The target, chloramphenicol acetyltransferase from Vibrio anguillarum: MEFRLVDLKTWKRKEYFTHYFESVPCTYSMTVKLDITTIKTGKAKLYPALLYAVSTVVNRHEEFRMTVDDEGQIGIFSEMMPCYTIFQKDTEMFSNIWTEYIGDYTEFCKQYEKDMQQYGENKGMMAKPNPPVNTFPVSMIPWTTFEGFNLNLQKGYGYLLPIFTFGRYYEENGKYWIPLSIQVHHAVCDGFHTCRFINELQDVIQSLQNHGGDEE

The starting design, a minibinder of 89 residues: MLTKRQLRRLMRRLRKQRDVFEGDDARAFRRYWRRFLRLDDGGSDDDDAWEALAEAAQRLARRNGLAWLIRLSSMDDDNVSLFFRAMIA

Here is the predicted structure of the unmutated complex.
């Protein structure tokens, strides 16, 4: 994994970044429903399929991998991995696990299951310790569905990475739907980038049943 | 009002970004950096000198689109902690 610094002298987005990071600090969220029928009617488990699909699209587009380092430099991670919530039923508390991104779907799911077996019962905020710096947050709140979800992070205007929240899936009109909230910083993501992300995410989800790795 | 610690952070962060400065601003940054080294190396108690440097560095940062470094340097907890993500479940 590399962290590539942005050259501020030549960065075409510098004006927009400065506006939304300095002058008018602005985050926004967009809540959509995703058609997950392909996952639900296939053999795939839901959460690792969603984690893979989100991570795949994150890793396609640099605007979802940008951050400011401790020295104040803007850079782009070459690859990101999910840091996702799990629920501990016995304590009614959540914990976080992180799983390395693997471009092959079947291999990613194997790594997910390995991490769940090893860390899934560990308590505390970090069930798998020592998250790498190139992680992005995914939450699963499966106890109700939602039509909107926003985080009001007191100091979130310094956080450039995307935040993903899934709710309870439901069946409607012969299809399975899951709500997703994606929250981004406007300094690095405009509406176009977010809409492109969502459309590509839907495409990846629909392609999983036809993925050659599933047959092997 | 930046503290001496906050100004040290700002000066080091501006140095990392020094290629942004051109012409008179590049020359100004080199002067401010040398001023900073003299004050910091000697452990100076000259509050007026530290305050003058802080004002000059902040003005330089603002006119070069780097005002967000002032914000980061004044607020240590503006770094998103790794546990920020754990608070959103």
């Amino acid at each position: 994994m590399e962290f590539r610094l942005v050259d501020l002298k030549t960065w075409k987005r510098k004006e927009y970044f400065t506006h939304y990071f300095e002058s008018v600090p602005c985050t926004y969220s967009m809540t959509v429903k995703l058609d997950i029928t392909t996952i639900k009617t296939g053999k795939a488990k839901l959460y690792p399929a969603l984690l893979y699909a989100v991570s795949t699209v994150v890793n396609r587009h640099e605007e979802f991998r940008m951050t400011v380092d401790d020295e104040g430099q803007i850079g782009i991670f070459s690859e990101m991995m999910p840091c996702y919530t799990i629920f501990q039923k016995d304590t009614e508390m959540f914990s976080n696990i992180w799983t390395e991104y693997i471009g092959d779907y079947t291999e990613f799911c194997k790594q997910y299951e390995k991490d769940m077996q090893q860390y899934g019962e560990n308590k505390g905020m970090m069930a798998k310790p020592n998250p790498p710096v190139n992680t992005f947050p995914v939450s699963m709140i499966p106890w109700t569905t939602f039509e909107g979800f926003n985080l009001n992070l007191q100091k979130g205007y310094g956080y450039l990475l995307p935040i993903f929240t899934f709710g309870r899936y439901y069946e409607e009109n012969g299809k399975y739907w899951i709500p997703l909230s994606i929250q981004v910083h406007h300094a690095v993501c405009d509406g176009f980038h977010t809409c492109r992300f969502i459309n590509e995410l839907q495409d990846v989800i629909q392609s999983l049943q036809n993925h050659g790795g599933d047959e092997e | 009002m930046l503290t001496k610690r906050q100004l040290r952070r700002l000066m080091r962060r501006l140095r990392k970004q020094r290629d942004v400065f051109e012409g008179d601003d590049a020359r100004a940054f080199r002067r401010y950096w040398r001023r900073f080294l003299r004050l910091d190396d000697g452990g100076s108690d000259d509050d007026d000198a530290w305050e003058a440097l802080a004002e000059a560095a902040q003005r330089l940062a603002r006119r070069n689109g780097l005002a967000w470094l002032i914000r980061l340097s004044s607020m240590d907890d503006d770094n998103v902690s790794l546990f920020f993500r754990a608070m959103i479940a």

The site on the target combined strands bearing nonpolar side chains, such as Phe94, Pro137 and Ile163, with helical aromatics, including Phe17 and Phe21. Its loops supplied charges at Lys9, Asp70, Glu71 and Lys155. All structures and binding effects described here came from computation rather than measurement. Each mutant was made from the best binder so far, called the parent sequence. The first parent, the starting design, could not be placed reliably on the target.

The first mutant changed leucine 82 to phenylalanine, isoleucine 88 to asparagine and alanine 89 to serine. Predicted binding was about the same. A larger side chain in helix 5 and a more polar tail left the binding mode undefined, and the parent was kept.

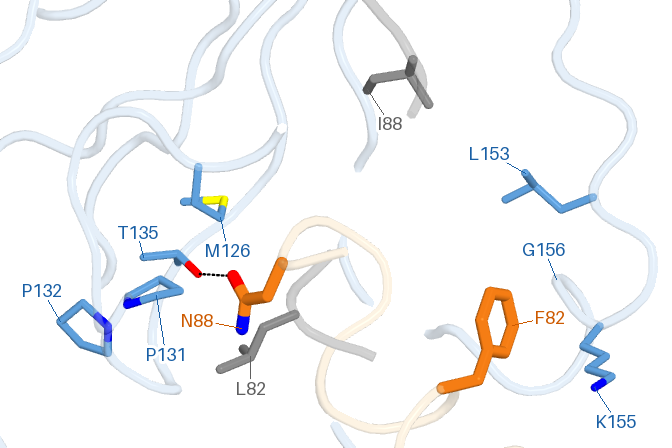
Isoleucine 88 to asparagine and leucine 82 to phenylalanine, with old side chains gray, new ones orange, and target residues including Met126, Leu153 and Lys155 blue. Throughout, dashed lines are the polar contacts of just the one model drawn; the text follows the consensus of the predictions, so the two can differ.

Changing asparagine 79 to aspartate, phenylalanine 84 to serine and alanine 86 to arginine was neither favored nor disfavored by the calculation. This more polar helix 5 found no dependable placement either, and was not retained.

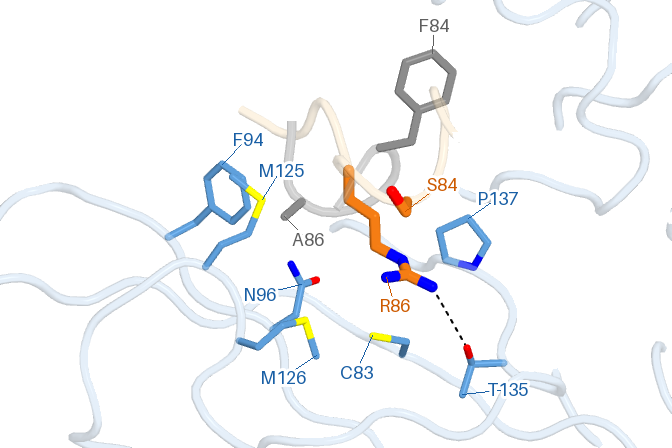
Alanine 86 to arginine and phenylalanine 84 to serine, with target Phe94, Asn96, Met126 and Pro137.

The next mutant combined leucine 66 to methionine, phenylalanine 83 to threonine and methionine 87 to tyrosine. It was predicted to bind more weakly and was discarded. With neither complex well defined, contacts could not explain the loss.

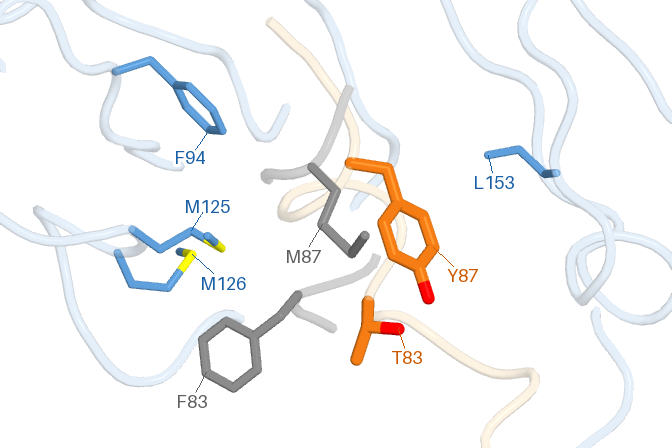
Methionine 87 to tyrosine and phenylalanine 83 to threonine, with target Phe94, Met125, Met126 and Leu153.

Glutamine 17 to tryptophan, arginine 71 to lysine and leucine 72 to asparagine were together disfavored by the calculation. These changes in helices 1 and 4 left the binder's position uncertain, and the parent stood.

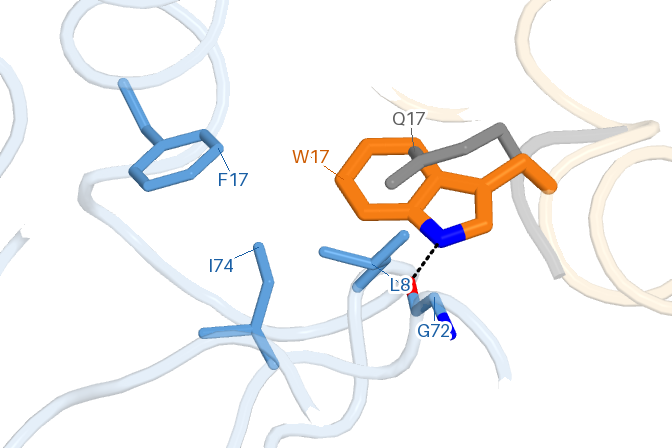
Glutamine 17 to tryptophan, with the parent overlaid on the mutant's pose and target Leu8, Phe17, Gly72 and Ile74 shown.

With lysine 16 to glutamine, arginine 71 to methionine and aspartate 77 to tryptophan, predicted binding was also weaker. Removing these charges produced no trustworthy interface, so the starting design remained the parent sequence.

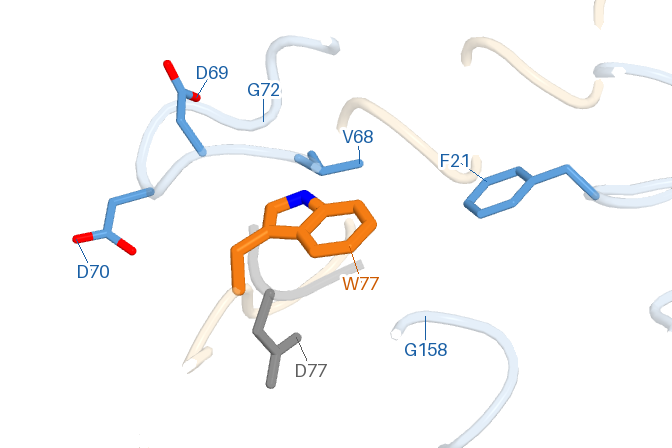
Aspartate 77 to tryptophan in overlay, with target Phe21, Val68 and Asp70.

Methionine 75 to glutamate, phenylalanine 83 to methionine and alanine 89 to phenylalanine came next. This mutant was predicted to bind more tightly and became the parent sequence. A defined complex emerged, in which the binder's terminal Phe89 lay against target Phe149 and Leu151, a natural setting for an aromatic ring. Glu75 and Met83 made no consistent contact with the target, but the gain could not be assigned to any single mutation.

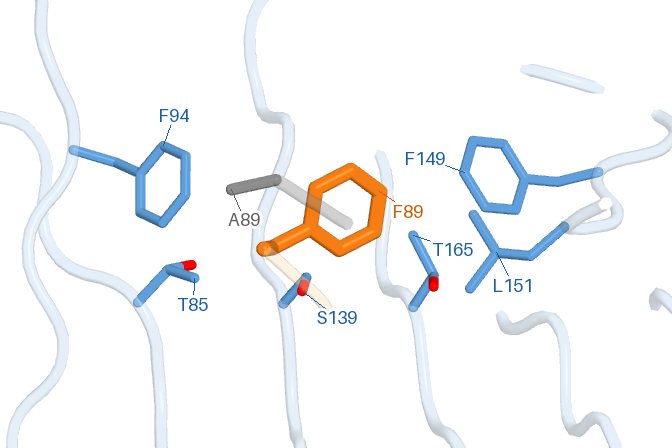
Alanine 89 to phenylalanine, with target Phe94, Phe149 and Leu151.

Glycine 65 to lysine, arginine 71 to tyrosine and isoleucine 88 to valine were strongly disfavored by the calculation and set aside. In the parent, Gly65 and Ile88 only grazed the target, whereas Arg71 hydrogen-bonded to the backbone of target Phe21. The mutant had no reliable placement. Losing arginine's long, flexible donor was a plausible cause, although replacing a loop glycine might also have strained the binder.

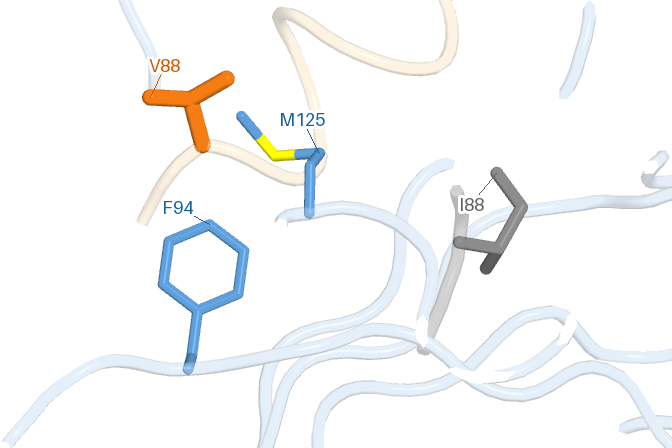
Isoleucine 88 to valine in overlay, with target Phe94 and Met125.

Arginine 85 to lysine, paired with phenylalanine 89 to alanine, was favored by the calculation, and both mutations were carried forward. Binder Arg85 had only brushed the surface, while Lys85 rested on target Leu153. The restored Ala89 sat against target Thr85 and Phe94, instead of the patch the ring had used. Elsewhere, binder Arg71 gained a hydrogen bond to the backbone of target Tyr157, binder Asn79 gained one to target Thr67, and binder Leu72 met target Val68. The benefit may therefore have come from better seating of the whole binder.

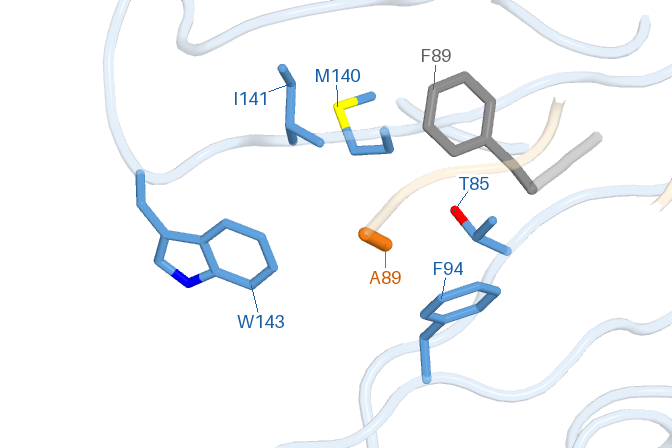
Phenylalanine 89 to alanine in overlay, with target Thr85, Phe94 and Trp143.

A mutant carrying glutamine 17 to threonine, arginine 71 to valine and alanine 89 to tryptophan was predicted to bind far more weakly and was rejected. The parent's Gln17 had hydrogen-bonded to the target backbone at Gly72, and its Arg71 at Phe21 and Tyr157. Threonine has less reach, valine has no side-chain donor, and tryptophan might have crowded the alanine's site. Any of these could have explained why the complex was no longer defined.

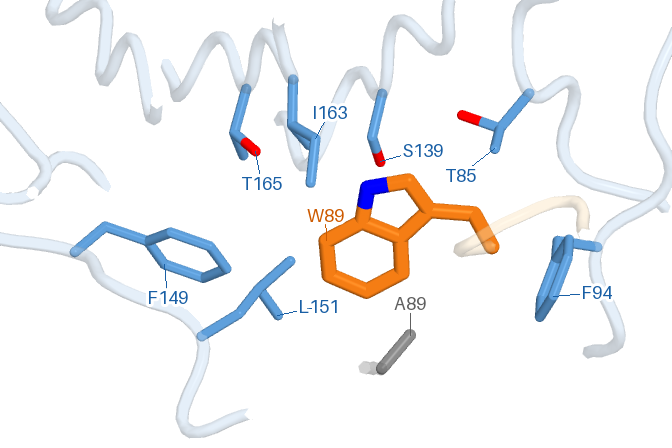
Alanine 89 to tryptophan in overlay, with target Thr85, Phe94, Phe149 and Leu151.

Changing lysine 16 to glycine and alanine 86 to arginine weakened predicted binding, and the parent was kept. Binder Gly16 retained little of the lysine's packing against target Glu71 and Gln73. Binder Ala86 had nestled against target Ile163, but arginine found no stable partner. The binder shifted, gaining contacts with target Phe17, Val68 and Lys155 while losing others along target Asp70 to Gly72. A long, charged side chain probably suited the alanine's nonpolar site poorly.

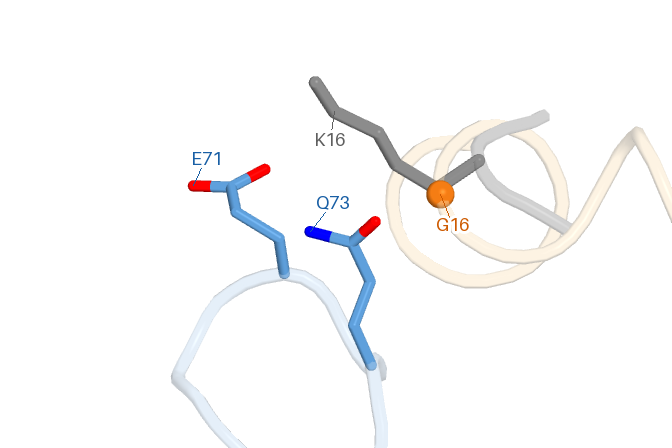
Lysine 16 to glycine, with target Glu71 and Gln73.

Lysine 16 to glycine was then combined with phenylalanine 84 to glutamine and lysine 85 to arginine. Predicted binding was essentially unchanged, and the parent stood. Binder Gln84 kept the ring's contact with target Met126 but not with Asn96 or Pro131, while binder Arg85 stayed on target Leu153 and added a hydrogen bond to the backbone of Gln154. Elsewhere, new packing appeared and polar links were lost, including a salt bridge from binder Glu22 to target Lys9. Gains and losses may have cancelled.

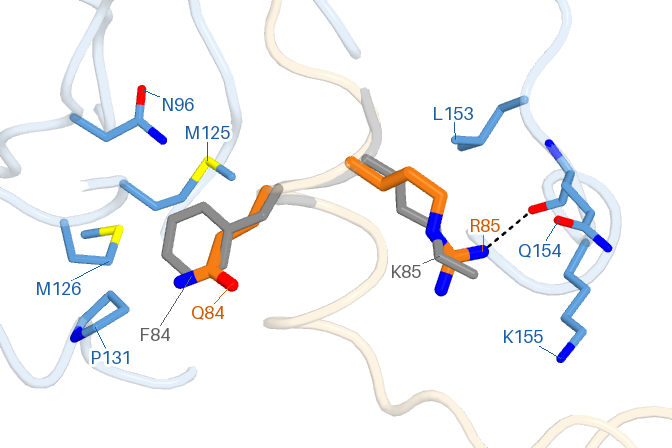
Phenylalanine 84 to glutamine and lysine 85 to arginine, with target Met126, Leu153 and Gln154.

Leucine 69 to serine, asparagine 79 to glutamate and leucine 82 to methionine were heavily disfavored by the calculation and dropped. The parent's Leu69 had touched target Gly72, and its Leu82 target Lys155 and Tyr159. Its Asn79 had hydrogen-bonded to target Thr67 and the backbone of Val68. The mutant could not be placed with confidence, perhaps because packing and hydrogen bonding were disturbed together.

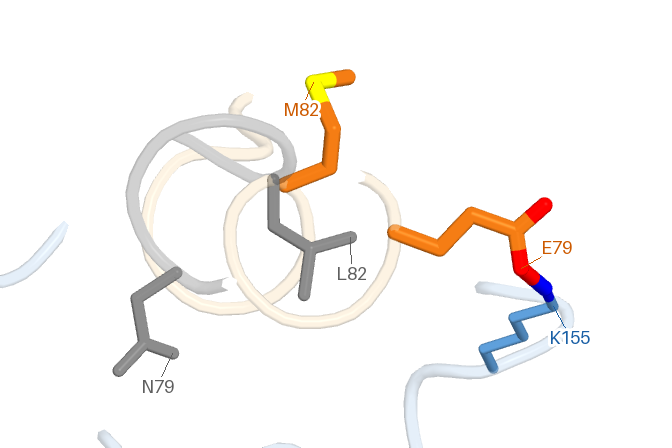
Asparagine 79 to glutamate and leucine 82 to methionine in overlay, with target Lys155.

With methionine 87 to leucine and alanine 89 to valine, the binder was predicted to bind much more weakly, and the parent was retained. Binder Met87 had spread across target Cys83, Tyr84, Thr85, Asn96 and Pro137, beside the patch occupied by binder Ala89. Both replacements were nonpolar, yet no clear binding mode survived, suggesting that branching at one or both positions fitted these strands poorly.

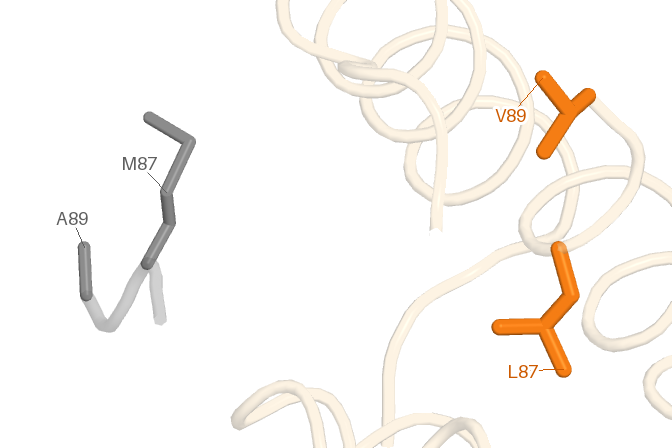
Methionine 87 to leucine and alanine 89 to valine in overlay, with no target residue near enough to be drawn.

Arginine 13 to phenylalanine, lysine 16 to glycine and lysine 85 to arginine gave a mutant that was predicted to bind more tightly and was adopted. Binder Phe13 lay along target Asp70, Glu71 and Gly72, and binder Arg12 took over the former Arg13 hydrogen bond to the Asp70 backbone. Binder Gly16 made only glancing contact. Binder Arg85 traded packing on target Leu153 for a hydrogen bond to the Gln154 backbone, despite approaching the like charge of target Lys155. Binder Trp68 and Ala86 gained packing on target Phe17 and Pro137, respectively. Phe13 was a plausible contributor, but it was never tested alone.

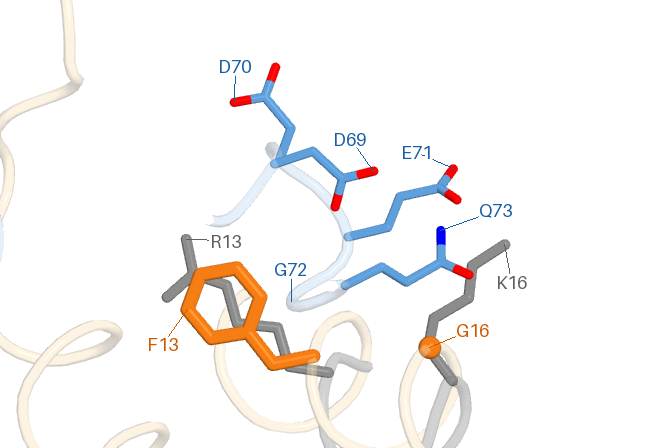
Arginine 13 to phenylalanine and lysine 16 to glycine, with target Asp69 through Gln73.

This mutant was the best design overall: MLTKRQLRRLMRFLRGQRDVFEGDDARAFRRYWRRFLRLDDGGSDDDDAWEALAEAAQRLARRNGLAWLIRLSSEDDDNVSLMFRAMIA

It differed from the start at Phe13, Gly16, Glu75 and Met83, and was predicted to bind far more tightly, although its interface was modelled with only moderate confidence. By then binder Glu75 rested against target Lys155, and binder Met83 against target Cys83, Thr135, Phe136, Pro137 and Tyr159.

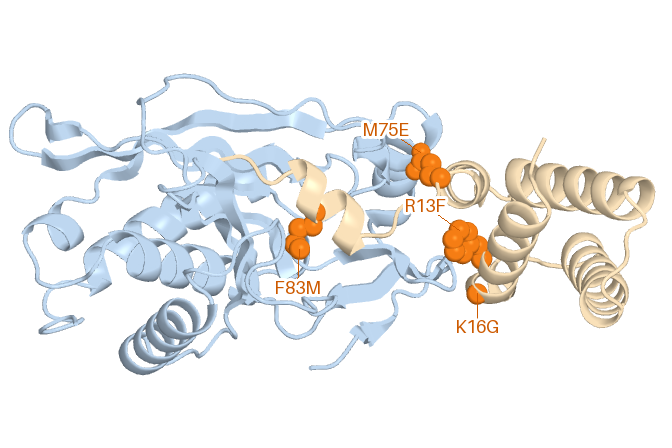
The final complex, with the target pale blue, the binder pale orange and side chains that differ from the start as orange spheres.

The predictions favored a binder that covered the target's strands and nearby loops with well-fitted nonpolar groups: flexible methionines at 83 and 87, leucine at 82, and small alanines at 86 and 89. Binder Phe84 added packing, although glutamine was tolerated in one combination. Binder Trp68 and Leu72 covered target Phe21 and Val68, while binder Phe13 lay on the acidic loop. Polar recognition came from binder Arg12, Gln17, Arg71 and Arg85 reaching the target backbone, binder Asn79 bonding to target Thr67, and binder Glu22 and Asp77 pairing with target Lys9 and Lys155. Every mutant that replaced binder Gln17, Arg71 or Met87 was disfavored. Once a binding mode existed, so were those with arginine at 86, valine or tryptophan at 89, or joint changes at 69, 79 and 82. These were the changes to avoid, with the reservation that each was judged alongside other mutations.